Nanobody mutations against the late competence development protein ComFB

The target is ComFB from Chromatiaceae, or possibly one domain of it: MLSSIGNYFERLVMERIHGVLGENGSEFDTTYIEDLACVALNYLPPRYVRHAVDLASHLSDSDHRNMREEVSDAVNFAIATTQRRQGARDENLE

The starting nanobody, numbered sequentially along its chain, is: QVQLVETGGGLVQAGGSLRLSCAASGNIDTIAVNGWFRQAPGKQRELVAAIRRLGLINYADSVKGRFTISRDNTKGSVYLQMNSLKPEDTAVYYCAALVEAPDSSLTWYWGRGTQVTVSS

Predicted structure:
Amino acid sequence: MLSSIGNYFERLVMERIHGVLGENGSEFDTTYIEDLACVALNYLPPRYVRHAVDLASHLSDSDHRNMREEVSDAVNFAIATTQRRQGARDENLE
Amino acid sequence: QVQLVETGGGLVQAGGSLRLSCAASGNIDTIAVNGWFRQAPGKQRELVAAIRRLGLINYADSVKGRFTISRDNTKGSVYLQMNSLKPEDTAVYYCAALVEAPDSSLTWYWGRGTQVTVSS
């Protein structure tokens, strides 16, 4: 396991997921949240870094906006396409 | 505030084709994801196909290679072309839209559904 490397999008994806689901009361289903994060990260281009703060310091304001839009689009699609885990339910809606 | 209206359902023999249409009106620029869902009698509603603003598409495994989702951004219309239909495709088909509000919250909007019946 590479403990010193991470995907830069991971924090942004988790922030977006919690922002959306916290209002719907679904935030306590960690398996569902992890499934959403996996789906969303797989829709995003790879962005692995050793030092997230160093990458962030090299990005313009427009780069940050574009990355947040990419994350929002990926998370929205993950929500639309991922089945909720509870009791083998087939619905992705709530 | 989005309204969705499905058309194109009906009765068809196995192996046949149908094309479903979904007209969207209202604040359609706020739609993040368009989708088709279906619900067979006695079963839970399931995703059939989805298409997002940037063109990525997802299909249920049971319809891959037979169904095609598309969107006409000029008309605000979404389509589901269904080929090689099987009796197990019999269901009410719903057009759906996941709408992103300015505060980043998400809301699903649904059409009333259109019946698709595939006879053997």
């Amino acid at each position: 396991m590479l403990s010193s490397i991470g995907n830069y999008f991971e924090r942004l994806v988790m922030e977006r997921i919690h922002g959306v689901l916290g209002e719907n009361g679904s935030e306590f289903d960690t398996t569902y949240i992890e499934d959403l994060a996996c789906v969303a990260l797989n829709y995003l281009p790879p962005r692995y870094v050793r030092h997230a703060v160093d990458l962030a310091s090299h990005l313009s304001d427009s780069d940050h906006r574009n990355m947040r839009e990419e994350v929002s689009d990926a998370v929205n699609f993950a929500i639309a396409t991922t089945q909720r885990r509870q009791g083998a339910r087939d619905e992705n809606l709530e | 505030q989005v309204q969705l209206v499905e058309t194109g359902g009906g009765l068809v023999q196995a192996g046949g084709s149908l094309r479903l249409s979904c007209a969207a009106s209202g604040n359609i620029d706020t739609i993040a994801v368009n989708g088709w869902f279906r619900q067979a009698p006695g079963k839970q509603r399931e995703l059939v196909a989805a298409i997002r603003r940037l063109g990525l598409i997802n299909y249920a495994d049971s319809v891959k290679g037979r169904f095609t989702i598309s969107r006409d951004n000029t008309k605000g219309s979404v389509y589901l072309q269904m080929n090689s239909l099987k009796p197990e495709d019999t269901a009410v088909y719903y057009c759906a839209a996941l709408v992103e509000a300015p505060d980043s919250s998400l809301t699903w909007y649904w059409g009333r559904g259109t019946q698709v019946t595939v006879s053997s």

All structures and effects on binding are computed estimates that have not been tested experimentally.

Trial 1. After R52Y/L106M, the binder is predicted to bind more loosely than the template (the best design so far, here the starting sequence). The mutations replace a CDR2 charge with an aromatic ring and alter a hydrophobic CDR3 side chain. Neither design docks reliably, so no contact explains the loss.

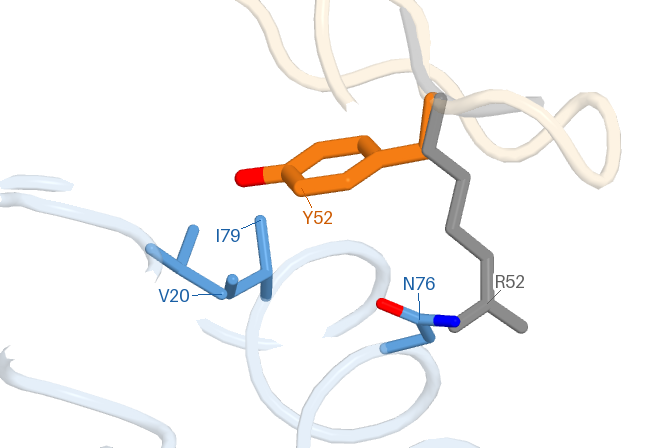
R52Y near target Val20, Asn76 and Ile79, with the old binder superposed on the new pose (old side chain gray, new orange, target residues blue). Here and below, any dashes link polar atoms that lie close in one sampled model; the discussion ignores those that don't recur across predictions.

Trial 2. The L98I mutant is expected to bind the target less avidly than the template. This CDR3 mutation keeps the side chain's size but moves its branch toward the backbone. The pose remains uncertain, as does the cause.

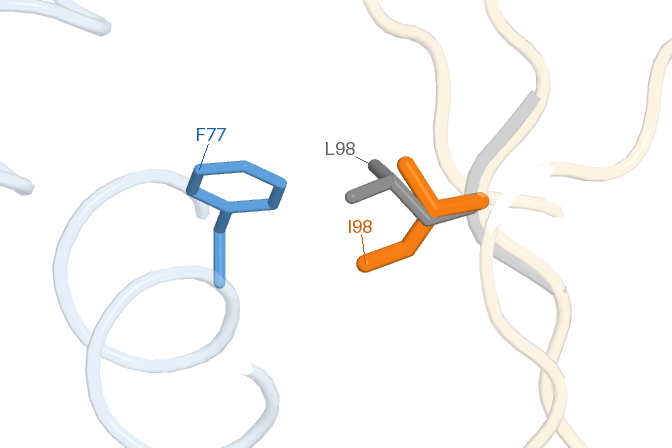
L98I beside target Phe77, with the old binder superposed on the new pose.

Trial 3. Against the template, A50G loses on predicted binding. Glycine removes a methyl group from CDR2 and allows more backbone motion, but without a dependable pose neither change can be tied to the result.

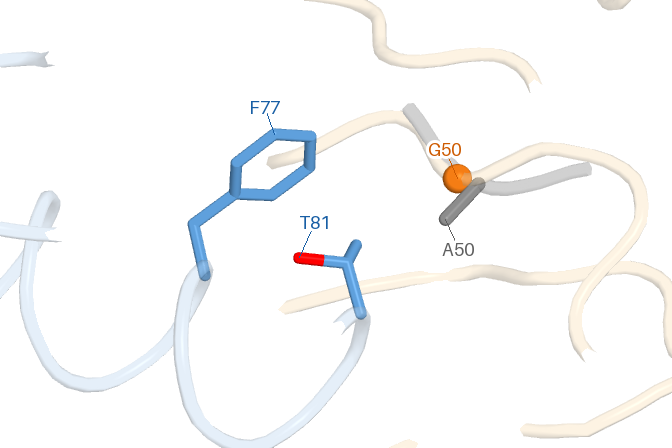
A50G with target Phe77 and Thr81.

Trial 4. After R52Y/S104Q, the binder is predicted to bind more loosely, and its placement is still unresolved. Tyr52 is now common to two unfavorable designs, although a CDR3 mutation accompanies it each time.

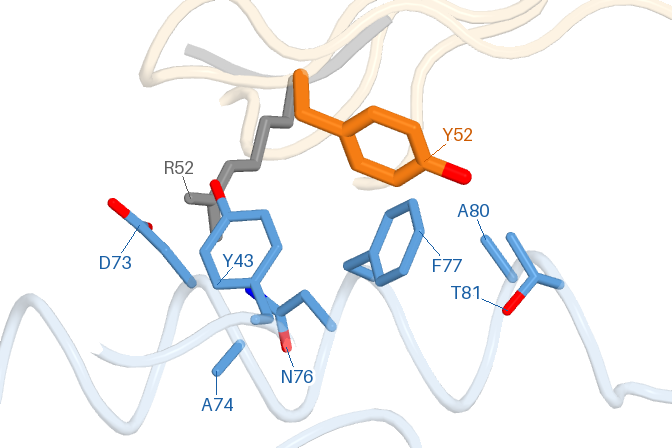
R52Y amid target residues including Tyr43, Asp73 and Phe77.

Trial 5. The I57P mutant is expected to bind far more avidly and becomes the template. A defined pose emerges, yet Pro57 in CDR2 makes no consistent contact with the target. Its effect may be indirect, through the backbone restraint that proline imposes.

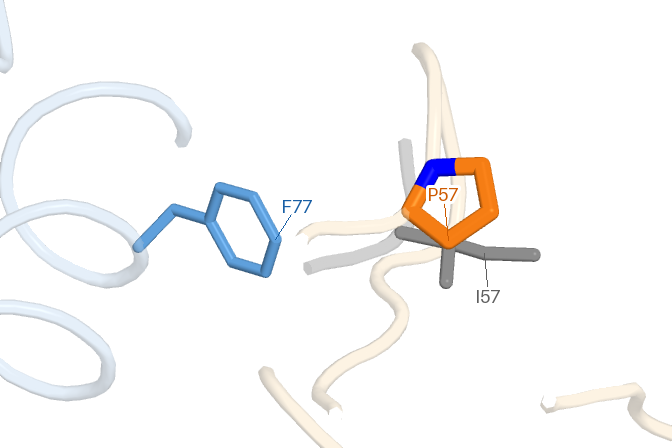
I57P with target Phe77.

Trial 6. Against the template, R52W loses heavily on computed binding. Binder Arg52 forms a salt bridge with target Asp73 and rests against target Phe77, whereas the mutant has no reliable pose. A rigid, bulky indole probably suits this partly acidic site poorly, in keeping with the tyrosine trials.

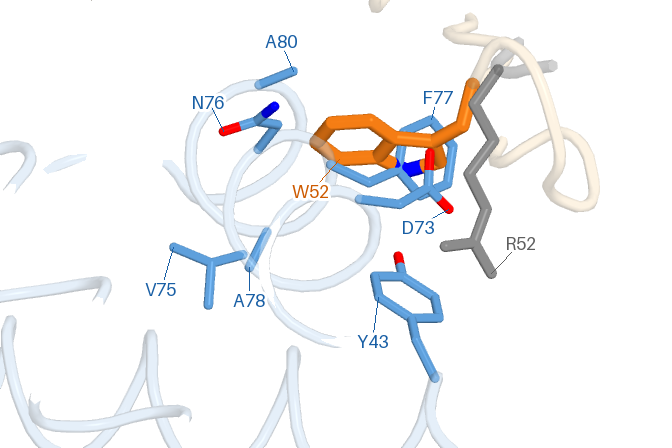
R52W superposed on the earlier pose, near target Tyr43, Asp73, Asn76 and Phe77.

Trial 7. After L56W, the binder is predicted to bind more loosely. Leucine and tryptophan at this CDR2 position both only graze target Phe77, so the larger ring adds no packing. The contacts do not account for the loss.

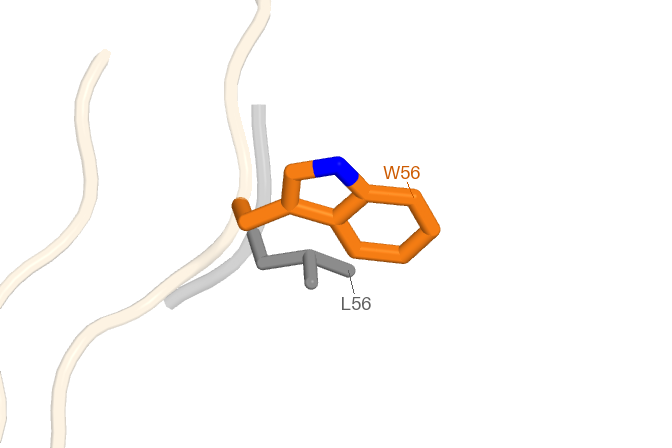
L56W, with no target residue close enough to be drawn.

Trial 8. The S104I mutant is expected to bind about as well as the template, which is retained. In CDR3, a backbone hydrogen bond from Ser104 to target Arg16 gives way to nonpolar contact between Ile104 and target Gly19 and Val20. The two may roughly compensate.

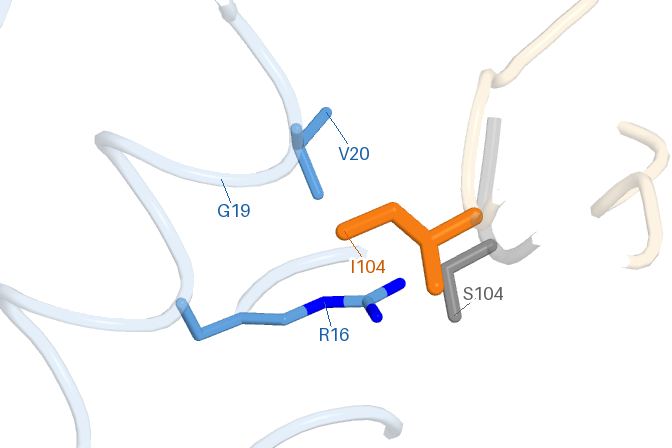
S104I with target Arg16, Gly19 and Val20.

Trial 9. Against the template, R52S wins on predicted binding, and it is carried forward. Binder Ser52 replaces the salt bridge to target Asp73 with a hydrogen bond and maintains contact with target Phe77. The pose shifts: the backbone of binder Arg53 and Leu54 now also hydrogen-bonds to Asp73, and binder Val33 reaches target Asn76. A short polar side chain appears to let CDR2 settle closer to the helix.

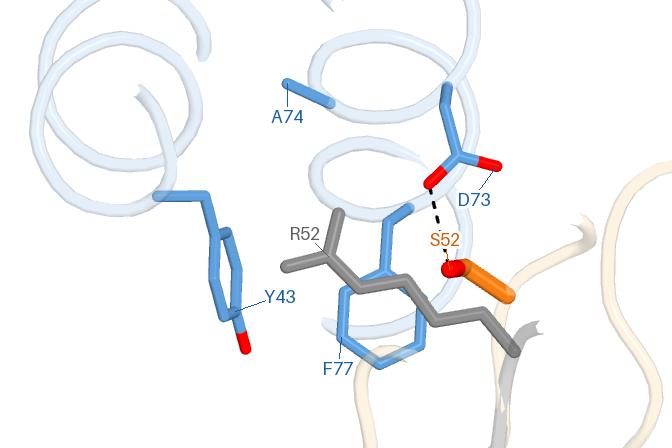
R52S with target Tyr43, Asp73, Ala74 and Phe77.

Trial 10. After A32G/Y109A, the binder is predicted to bind far more loosely. In CDR1, Ala32 sits against target Asn76, while Gly32 merely brushes Asn76 and Asp73. In CDR3, Ala109 loses the tyrosine's contact with target Glu91. The binder shifts, gaining contacts with target Tyr43 and Ile79, but its Val33 and Ala50 leave target Phe77 and its Glu100 no longer hydrogen-bonds to Asn76. The lost packing may be responsible, though neither mutation is tested alone.

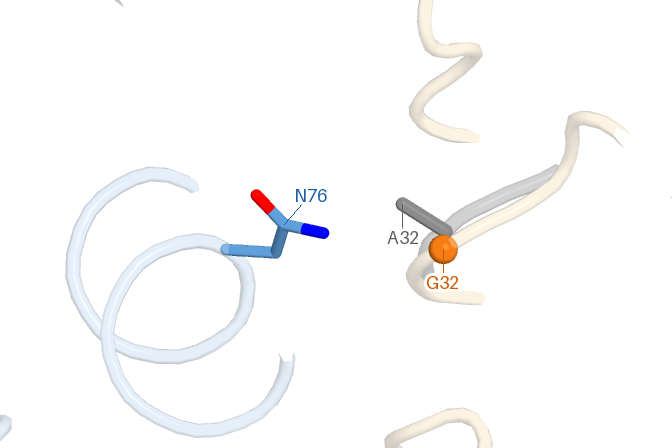
A32G beside target Asn76.

Trial 11. The A50Y/R53N mutant is expected to bind far less avidly and cannot be placed with confidence. In the template, binder Ala50 lies against target Phe77, and binder Arg53 bonds to target Asp73 through its backbone. Asparagine could in principle keep that bond, so crowding by Tyr50 is a plausible but unproven cause.

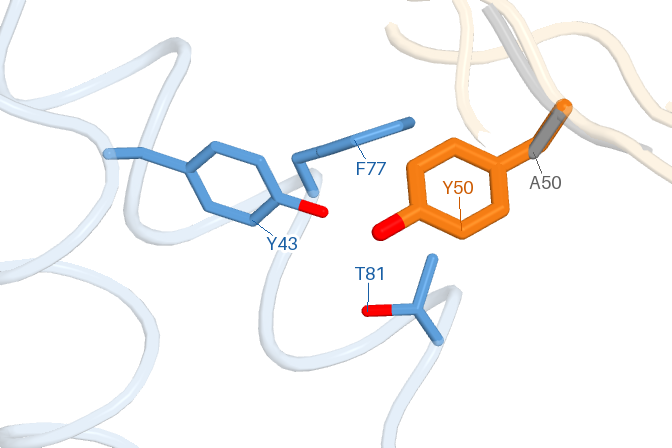
A50Y superposed on the earlier pose, with target Tyr43, Phe77 and Thr81.

Trial 12. Against the template, V33Q/I51L loses heavily on modeled binding, leaving no dependable pose. Val33 in CDR1 nestles among target Asn76, Phe77 and Ala80, whereas Ile51 in CDR2 only skims Phe77. A longer, polar glutamine may fit that largely nonpolar patch badly, but Leu51 could also contribute.

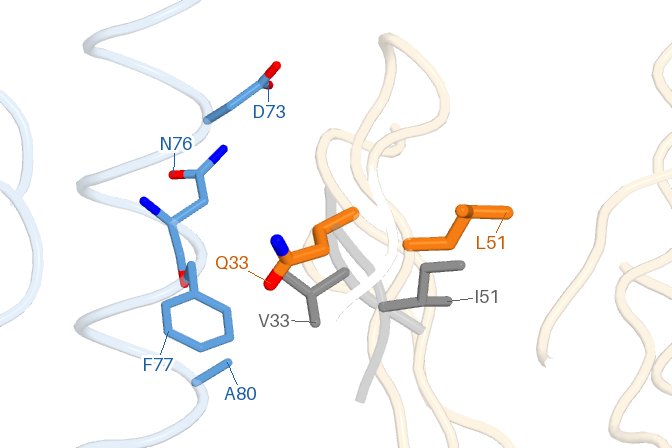
V33Q/I51L with target Asp73, Asn76, Phe77 and Ala80.

Trial 13. After A50D/W108N, the binder is predicted to bind far more loosely, and its pose becomes uncertain. Asp50 introduces a charge where alanine meets target Phe77. Asn108 removes a CDR3 tryptophan that covers target Ala80 and forms backbone-to-backbone hydrogen bonds with target Arg89 and Glu91. Either loss of nonpolar contact could be costly.

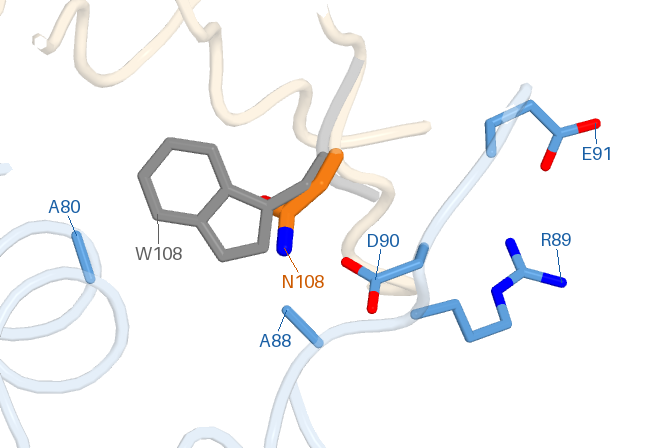
W108N superposed on the earlier pose, with target Ala80 and Ala88 through Glu91.

Trial 14. The T107A mutant is expected to bind much as the template does and is not adopted. Ala107 in CDR3 keeps the threonine's packing against target Arg89 and Glu91 but lacks its hydrogen bond to Arg89. Binder Tyr109 gains contact with target Asn92, while binder Glu100 and Ser104 lose hydrogen bonds to target Asn76 and Arg16, respectively. These bonds seem dispensable.

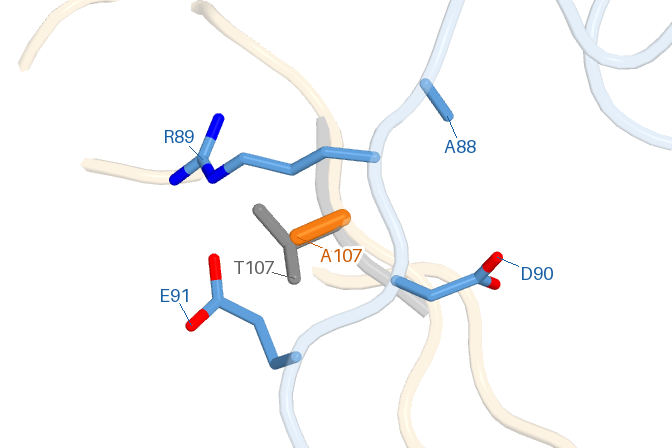
T107A with target Ala88, Arg89, Asp90 and Glu91.

Trial 15. Against the template, E100I loses on predicted binding. Glu100 in CDR3 forms a salt bridge with target Arg16 and a hydrogen bond with target Asn76; Ile100 offers only packing against target Val20 and Asn76. Binder Leu106 loses contact with those two residues, and binder Ser104 moves from Arg16 to target Gly19 and Val20. A new backbone hydrogen bond from binder Val2 to target Asn92 does not compensate. Because the Asn76 bond is expendable in trial 14, the salt bridge and Leu106 packing are the likelier costs.

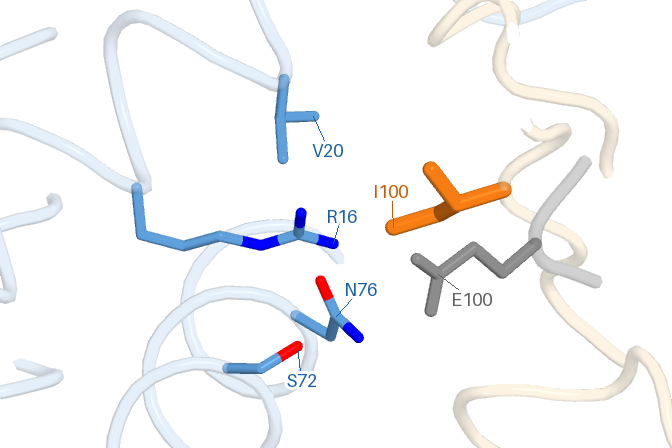
E100I with target Arg16, Val20, Ser72 and Asn76.

Trial 16. After S52N/S104T, the binder is predicted to bind as before, and the template stands. Binder Thr104 preserves the hydrogen bond to target Arg16. Binder Asn52 still contacts target Phe77, but the hydrogen bonds from binder residues 52 to 54 to target Asp73 disappear, as does the contact of binder Val33 with target Asn76. The tie is not explained by these contacts, and suggests that compactness at 52 may matter more than those particular bonds.

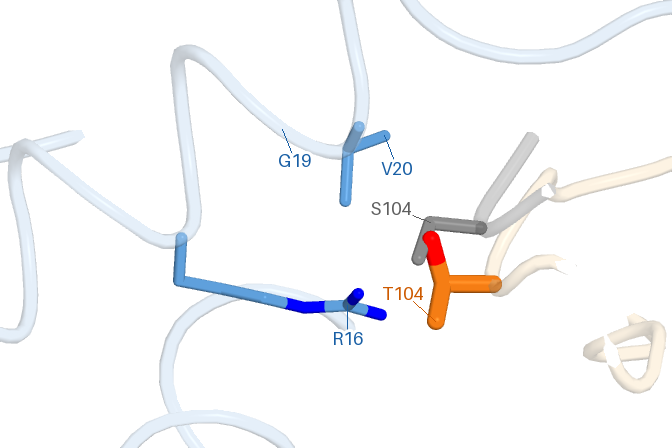
S104T with target Arg16, Gly19 and Val20.

Trial 17. The P57I/T107S mutant is expected to bind more avidly and becomes the template. Binder residue 57 reverts to isoleucine, lightly touching target Tyr43 as well as the Phe77 that proline grazes. Binder Ser107 gives up threonine's hydrogen bond and packing, retaining only slight contact with target Arg89. The hydrogen bonds from binder Glu100 to target Asn76 and binder Ser104 to target Arg16 also lapse. The contacts do not explain the gain, and neither mutation can be credited alone, but proline is evidently unnecessary in this background.

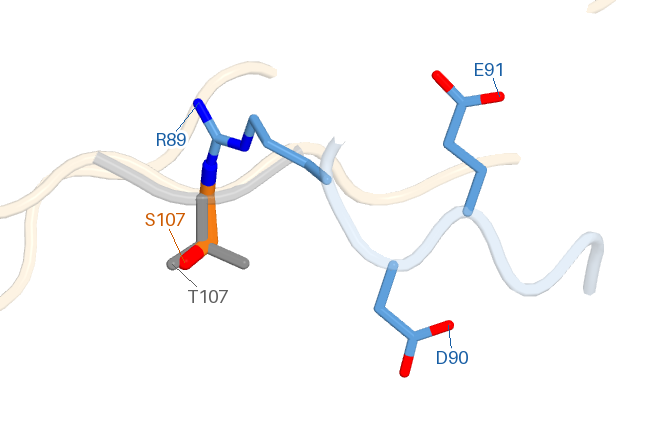
T107S with target Arg89, Asp90 and Glu91.

Trial 18. Against the template, A32R ties on computed binding and is not kept. Alanine and arginine both lean on target Asn76, so this CDR1 position appears to have room for a long side chain without benefiting from it.

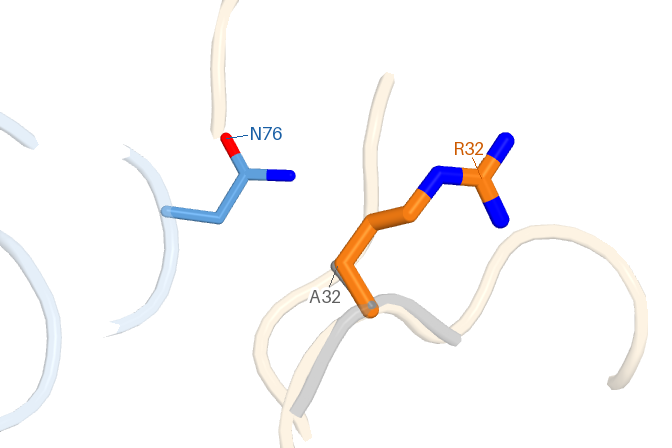
A32R beside target Asn76.

The best design overall comes from trial 17 and differs from the start only by R52S/T107S. It has a confidently modeled interface and is predicted to bind far better than the starting nanobody.

Its sequence is: QVQLVETGGGLVQAGGSLRLSCAASGNIDTIAVNGWFRQAPGKQRELVAAISRLGLINYADSVKGRFTISRDNTKGSVYLQMNSLKPEDTAVYYCAALVEAPDSSLSWYWGRGTQVTVSS

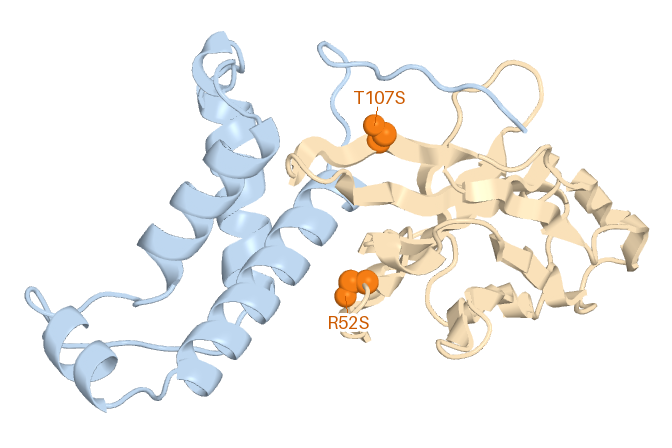
The final complex, with the target pale blue, the binder pale orange and side chains that differ from the start as orange spheres.

The predictions favor a binder that covers the target helix bearing Asp73, Asn76, Phe77, Ala80 and Thr81 with close, mostly nonpolar packing. Binder Val33, Ala50, Leu56 and Asn58 surround Phe77, Leu98 and Trp108 cover Ala80, and Leu106 spans target Val20, Asn76 and Ile79. Framework Leu47 and Trp110 extend the surface to target Thr81 and Leu93. Two polar sites complete it: a small polar residue at binder position 52 facing Asp73, and an acidic residue at 100 paired with target Arg16.

Binder positions 32, 104 and 107 tolerate some variation, while the preference at 57 depends on the surrounding sequence. The predictions disfavor aromatic residues at 52, tryptophan at 56, isoleucine at 98 or 100, and glycine at 50. On the weaker evidence of paired mutations, they also disfavor bulk or charge at 50, polar replacements for Val33 or Trp108, and trimming Ala32 and Tyr109 together.